# Fitting a Minibinder to a DUF427 Protein

A tryptophan sits in a loop of the DUF427 domain-containing protein from Nisaea, at the site addressed here by a 93-residue helical minibinder. All the structures and binding outcomes that follow were computed, not measured.

Target sequence: MFDQVLVARIGDTEIARAAERETLTIEGSVYFPPETVNFELLRESEMRTRCPWRGEALYYDVLDQDRIVTNAAWSYPRPTKKAARIRNFVSFWKEVIVSPL

Starting binder sequence: SEYEEIDEYIRKVLNDENLSVDDIVEEFKNLLKGAPPDVITHFIKNLLPVGVELGKYSSKVVAKMAQELLDEFKDSILEESVKELKKLIKKLQ

Co-folded model of the target and the binder:
């Protein structure tokens, strides 16, 4: 049985890697389990957003060698009951690209 | 699921007799400012079939609402999502 590996990258730098079955993909956004994410490349930002369907999002800047992409990752440490499946998972956007290995 | 709650919210706002089209679009814009890219994408995507099924507004009016939201949030969602949404909206126009 083939089990595809998904990788989150900024440029040539790998931020996260997980078997696809361990991730959740929601409207094109791939959510990685926190244990699969290299948090040394993330810096918690002050930005917070609140959505009635997900709860409060915690944001991270993504560090790529000599540049910082602000608020390029988010997670829900305390999601709504309906969104419990993504608790602490991390998703990426902007210059962070998720693709198969 | 939160998607069922999003669809119910869309119906509630579209059915509100006290809101104009412009009021509805502004309400949706304010709500989506606090949402992540995938929720924004889902909201705009589902506004189309939910709005058309409801039947209160023509498909052209529903498409206009969705286009206004897409214009507001195109830099807040994935590029491939923008492409998909443009295609869906165009079909209703």
């Amino acid at each position: 049985m083939f089990d595809q590996v998904l990788v989150a990258r900024i440029g040539d730098t790998e931020i996260a890697r997980a078997a696809e079955r361990e991730t959740l993909t929601i409207e094109g956004s791939v959510y990685f389990p926190p244990e699969t994410v290299n948090f040394e490349l993330l810096r918690e930002s002050e930005m917070r957003t609140r959505c009635p369907w997900r709860g409060e999002a915690l944001y991270y800047d993504v560090l790529d060698q000599d540049r910082i992409v602000t608020n390029a990752a988010w997670s829900y440490p305390r999601p709504t009951k309906k969104a419990a499946r993504i608790r602490n998972f991390v998703s990426f956007w902007k210059e962070v690209i998720v693709s198969p290995l | 699921s939160e998607y069922e709650e999003i669809d119910e919210y869309i119906r509630k706002v579209l059915n509100d007799e006290n809101l104009s089209v412009d009021d509805i679009v502004e309400e949706f814009k304010n709500l989506l400012k606090g949402a992540p890219p995938d929720v924004i994408t889902h909201f705009i995507k589902n506004l189309l079939p939910v709005g058309v099924e409801l039947g209160k507004y023509s498909s052209k009016v529903v498409a206009k609402m969705a286009q206004e939201l897409l214009d507001e949030f195109k830099d807040s969602i994935l590029e491939e999502s923008v492409k998909e949404l443009k295609k869906l909206i165009k079909k209703l126009q």

In the starting model, side chains from the binder's first three helices gathered around that tryptophan, Trp53. Helix 3 also reached the target stretch from Ile26 to Tyr31. Each mutant was compared with the template, meaning the best design up to that point, and only a mutant that improved on the template replaced it.

## Helix 1 and the loop after helix 2

The first mutation, I6L, changed a helix 1 isoleucine that rested against target Trp53. As far as predicted binding went, it was highly beneficial, and the mutant became the template. Leu6 still lay against Trp53, while contacts shifted elsewhere: binder Leu31 reached target Cys51, for example, and binder Pro36 reached target Tyr59. Leucine favors helices more than β-branched isoleucine does, and its shape may have suited the indole ring better.

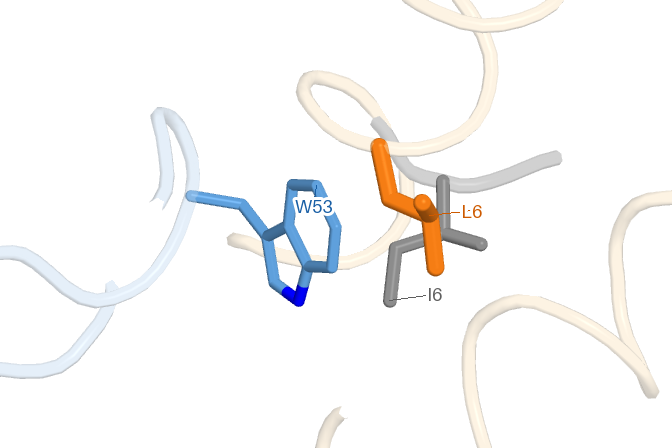
The I6L site beside target Trp53, with the old side chain in gray, the new one in orange and target residues in blue. Throughout, dashed lines are the polar contacts of just the one model drawn; some don't hold up in repeat predictions, and the text doesn't count them.

A35K replaced a loop alanine that only grazed target Thr49 and Tyr59. Predicted affinity was sharply down. Lys35 lay against target Thr49 and Arg50, and binder Leu31 lost target Cys51. A positive charge beside an arginine may have been unfavorable, as may the extra bulk.

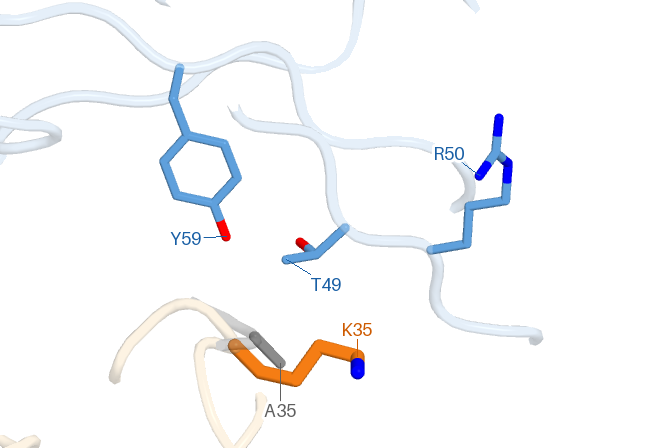
A35K with target Thr49, Arg50 and Tyr59.

A35P put proline in place of the same lightly engaged alanine. The predicted outcome was a large loss of affinity. Pro35 skimmed target Thr49, Cys51 and Tyr59, and binder Leu31 again lost Cys51. That two such different replacements had this effect suggests that the loop needed a small residue without proline's backbone constraint.

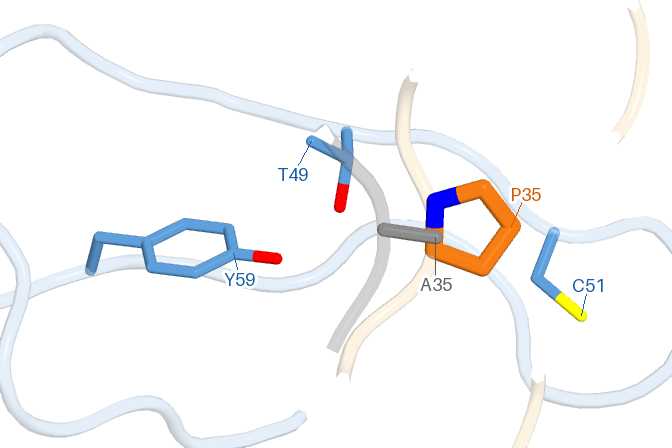
A35P with target Thr49, Cys51 and Tyr59.

G34L altered the neighboring glycine, whose backbone formed a hydrogen bond with target Tyr59. The modelled interaction lost much of its strength against the template. The mutant could not be placed reliably on the target, so its contacts offered no explanation. Glycine may have allowed a turn that other residues make with difficulty.

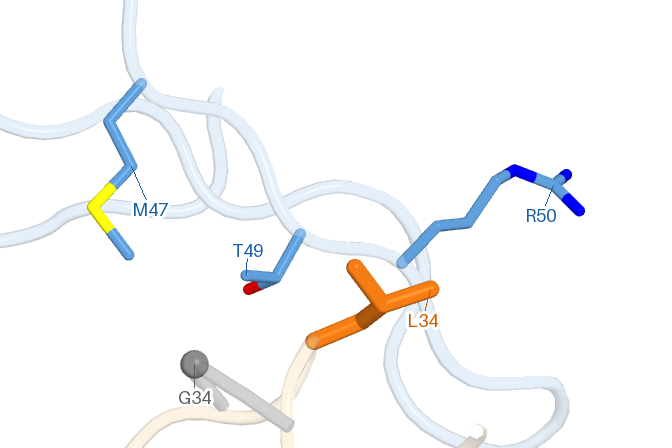
G34L laid onto the template's pose, near target Met47, Thr49 and Arg50.

In helix 1, E5P replaced a glutamate that touched target Trp53 and Lys82. Carrying it, the binder was predicted to bind about as well as the template, which was retained. Pro5 kept both contacts, although binder Glu2 lost a salt bridge to target Arg54. Proline was perhaps tolerated because it lay near the start of the helix.

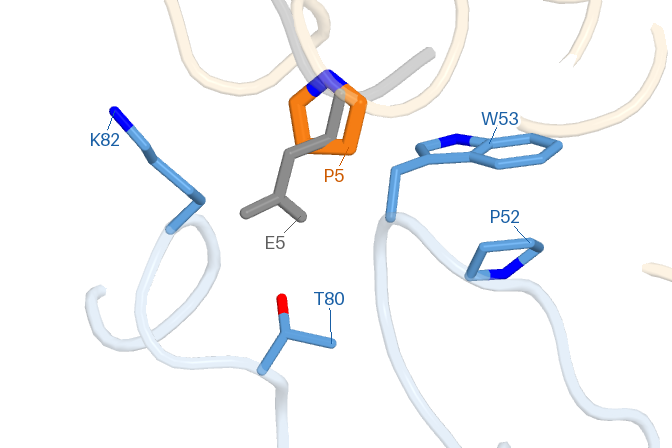
E5P with target Pro52, Trp53, Thr80 and Lys82.

## The patch around target Trp93

L78Y changed a leucine in a later binder loop, where it leaned on target Gly28. With this mutation introduced, binding was expected to improve greatly, and it was carried forward. Tyr78 covered target Gly28, Ser29 and Trp93 and hydrogen-bonded to Ser29, to which binder Asp38 also gained a bond. A longer side chain with a polar tip probably suited this partly aromatic, partly polar surface.

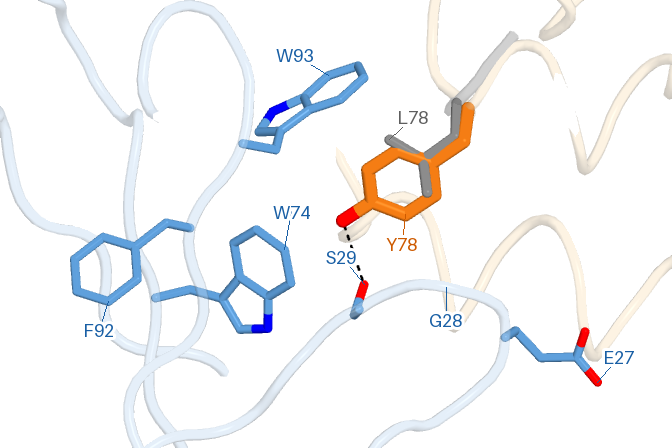
L78Y with target residues including Gly28, Ser29 and Trp93.

P37R replaced the proline at the start of helix 3, which sat against target Trp74 and Trp93. For predicted binding, it was strongly detrimental. Arg37 touched both tryptophans, and the lost contact between binder Asp38 and target Glu27 hardly explained so large an effect. Proline's rigid ring may have both set the helix start and fitted the aromatic surfaces better.

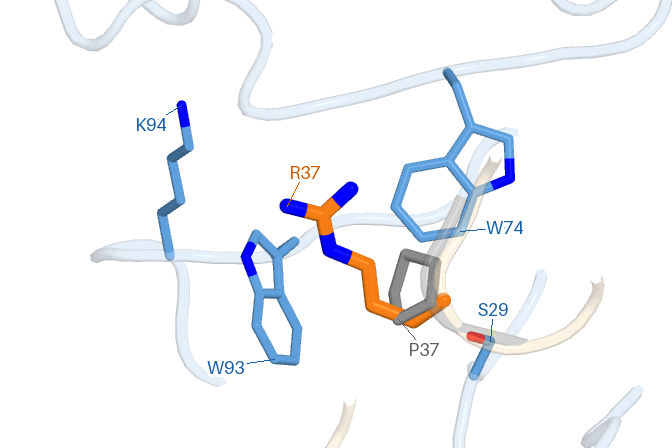
P37R with target Ser29, Trp74, Trp93 and Lys94.

## The target's Trp53 loop and the adjoining strands

L31A shortened a helix 2 leucine that contacted target Cys51 and Trp53. Computed affinity fell steeply. Ala31 merely brushed target Arg50. Binder Tyr9 and Leu32 now met Trp53, and binder Val39 met Cys51, but these contacts apparently could not replace the leucine's hydrophobic packing.

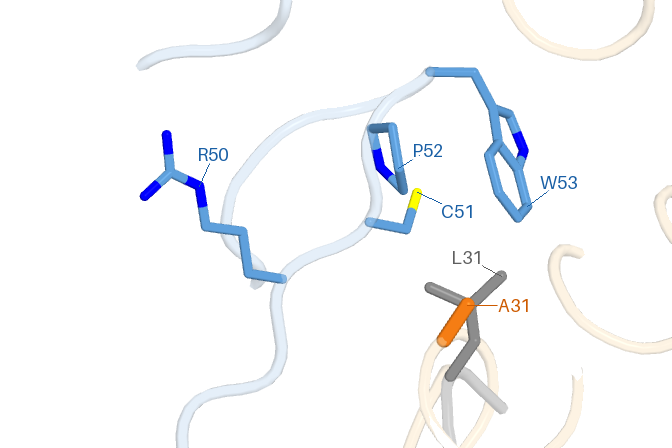
L31A with target Arg50, Cys51, Pro52 and Trp53.

P36F/D38L changed two residues together. In the loop, Pro36 had rested on target Tyr59 and Trp74. In helix 3, Asp38 had touched target Ile26 and Glu27, hydrogen-bonded to Ser29 and Tyr31, and formed a salt bridge with Arg54. The prediction was a large loss of affinity, and no dependable bound arrangement emerged. Leucine cannot make those polar bonds, and phenylalanine may have crowded the loop, but neither mutation was tested alone.

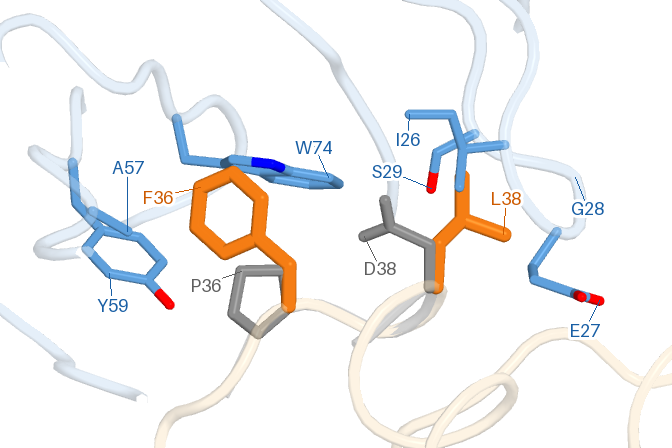
P36F/D38L laid onto the template's pose, near target residues including Ile26, Ser29, Tyr59 and Trp74.

E5F replaced the helix 1 glutamate, which in this template contacted only target Trp53. The modelled interaction lost strength against the template. Phe5 touched target Trp53 and Lys82, while binder Leu31 lost target Cys51. The large ring may have disturbed nearby packing in this background.

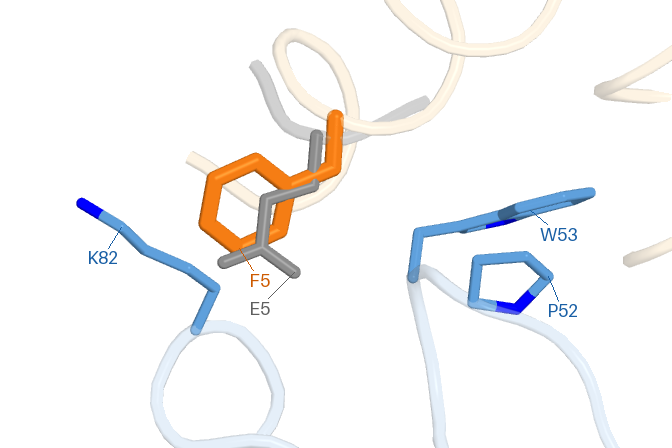
E5F with target Pro52, Trp53 and Lys82.

G34I/Y78F altered two loop residues: the glycine whose backbone bonded to target Tyr59, and the tyrosine that bonded to target Ser29. Carrying both mutations, the design was predicted to be a far weaker binder than the template. Ile34 touched target Thr49, and Phe78 kept the tyrosine's packing, but both hydrogen bonds were gone, as was that from binder Asp38 to Ser29. The G34L result suggests that losing glycine could have been enough, so the cost of removing the hydroxyl remained unknown.

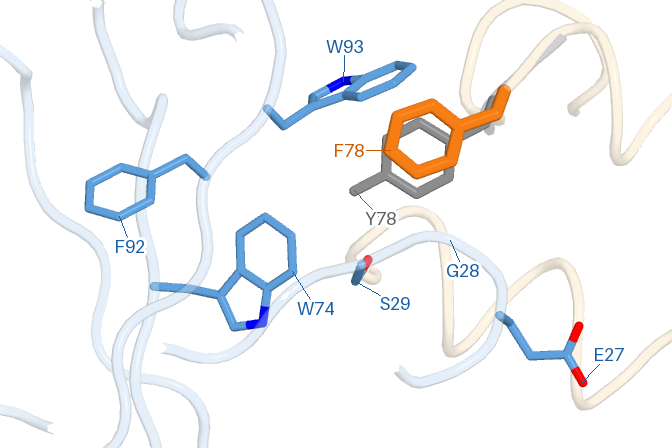
The Y78F site of G34I/Y78F, with target residues including Gly28, Ser29 and Trp93.

E2K/D38E reversed the charge of Glu2 in helix 1, which touched target Lys82 and paired with Arg85. It also lengthened binder Asp38, the partner of target Ser29, Tyr31 and Arg54. With both introduced, binding was expected to weaken greatly. Lys2 scarcely reached target Met47, while Glu38 bonded to target Thr49 and Tyr76 and touched Cys51. These new partners suggest that the binder had shifted on the target, though either mutation could have been responsible.

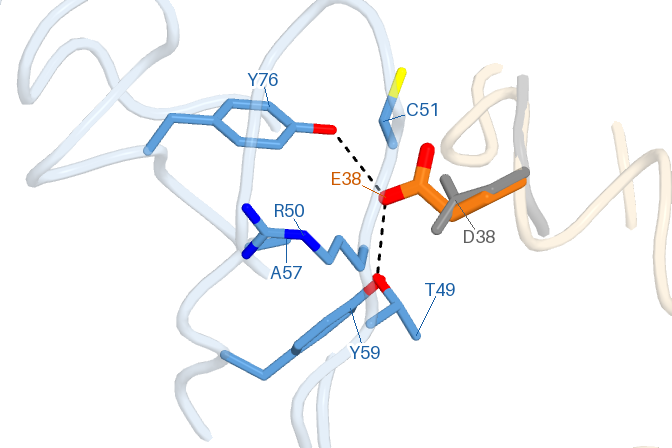
The D38E site of E2K/D38E, with the template laid onto the new pose, near target residues including Thr49, Cys51 and Tyr76.

E5L placed leucine where binder Glu5 lay against target Trp53. In terms of predicted binding it was beneficial, and it joined the template. Leu5 contacted target Trp53 and Lys82 with no losses elsewhere. Proline and phenylalanine had reached the same partners, so leucine's advantage may have been that it added nonpolar surface without disturbing its neighbors.

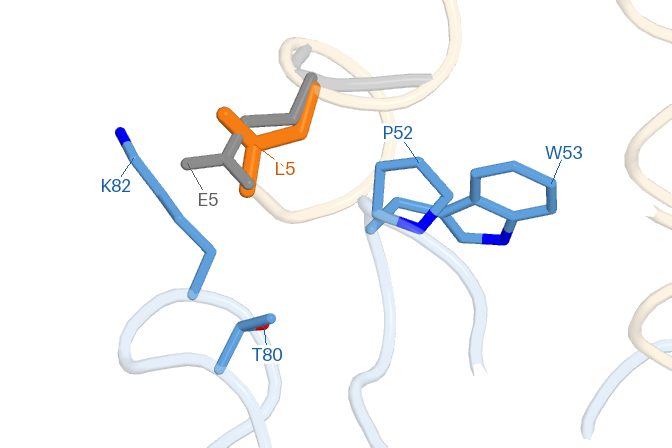
E5L with target Pro52, Trp53, Thr80 and Lys82.

## Helix 3 and the flanks of the site

H42S/F43L changed adjacent helix 3 residues, a histidine lying against target Glu27 and a phenylalanine against target Trp53. Predicted affinity went up, and both mutations were kept. Ser42 made only glancing contact with those two residues, while Leu43 stayed on Trp53. Binder Tyr9 also met Trp53, and binder Glu2 gained contact with target Arg54 and a backbone hydrogen bond to target Lys82. Smaller side chains may have let helix 1 settle closer, but the credit could not be divided between them.

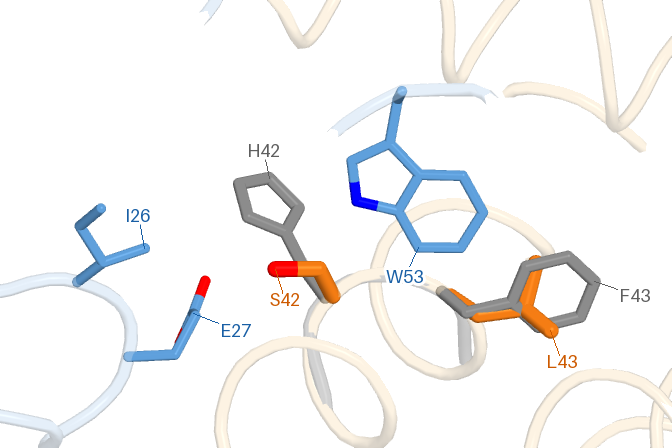
H42S/F43L with target Ile26, Glu27 and Trp53.

Y78R replaced the loop tyrosine that covered target Gly28, Ser29 and Trp93. The predicted outcome was essentially no change in affinity, so tyrosine stayed. Arg78 preserved that packing and the Ser29 hydrogen bond, and added bonds to the backbone of target Gly28 and Phe92, while binder Asp38 lost contact with target Glu27. Reach and a polar tip, which both residues offer, seemed to matter more than an aromatic ring.

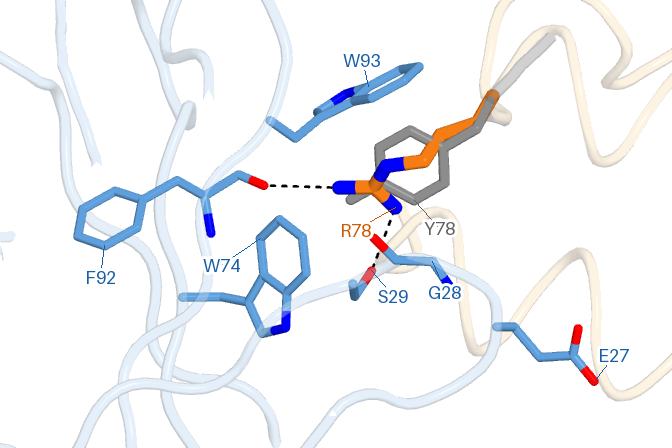
Y78R with target residues including Gly28, Ser29, Phe92 and Trp93.

L5F enlarged the helix 1 leucine, which by then touched target Trp53, Thr80 and Lys82. The modelled interaction kept about the strength of the template, and leucine was retained. Phe5 had the same partners. Phenylalanine had earlier fared worse than glutamate, so its effect probably depended on its surroundings; this time, binder Leu31 lost no contact.

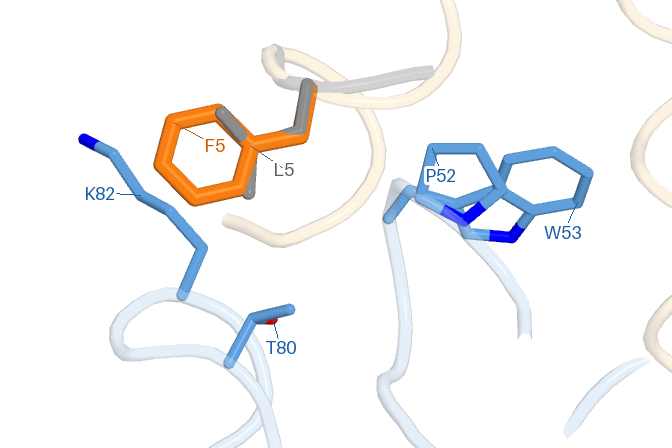
L5F with target Pro52, Trp53, Thr80 and Lys82.

## The whole interface

The best design carried E5L/I6L/H42S/F43L/L78Y. It was predicted to bind far better than the starting design, and its interface was modelled with confidence.

Final binder sequence: SEYELLDEYIRKVLNDENLSVDDIVEEFKNLLKGAPPDVITSLIKNLLPVGVELGKYSSKVVAKMAQELLDEFKDSIYEESVKELKKLIKKLQ

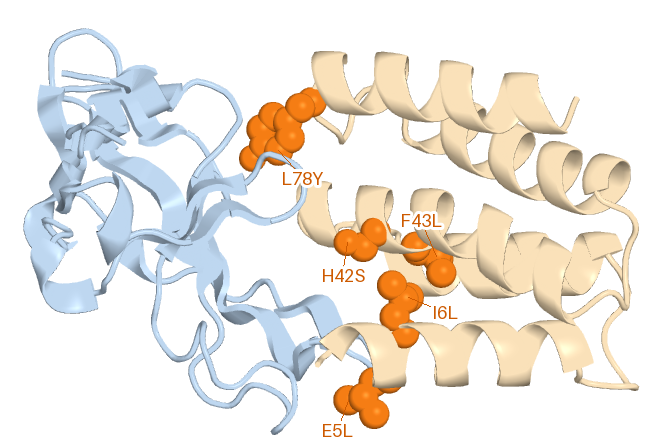
The final complex, with the target in pale blue, the binder in pale orange and side chains that differ from the start as orange spheres.

The predictions favored a hydrophobic collar around target Trp53, built from leucines at binder positions 5, 6 and 31, with Leu43 favored in combination with Ser42. At binder position 78, they favored a long side chain, tyrosine or arginine, able to reach target Trp93 and hydrogen-bond to Ser29. They also favored keeping binder Pro37 against target Trp74 and Trp93. Binder Asp38 held a polar network with target Ser29, Tyr31 and Arg54, although it, like binder Glu2 and Pro36, was changed only in double mutants.

The changes to avoid, by these predictions, were trimming binder Leu31 to alanine, exchanging Pro37 for arginine, and putting larger side chains in place of Gly34 or Ala35 in the loop leading into helix 3.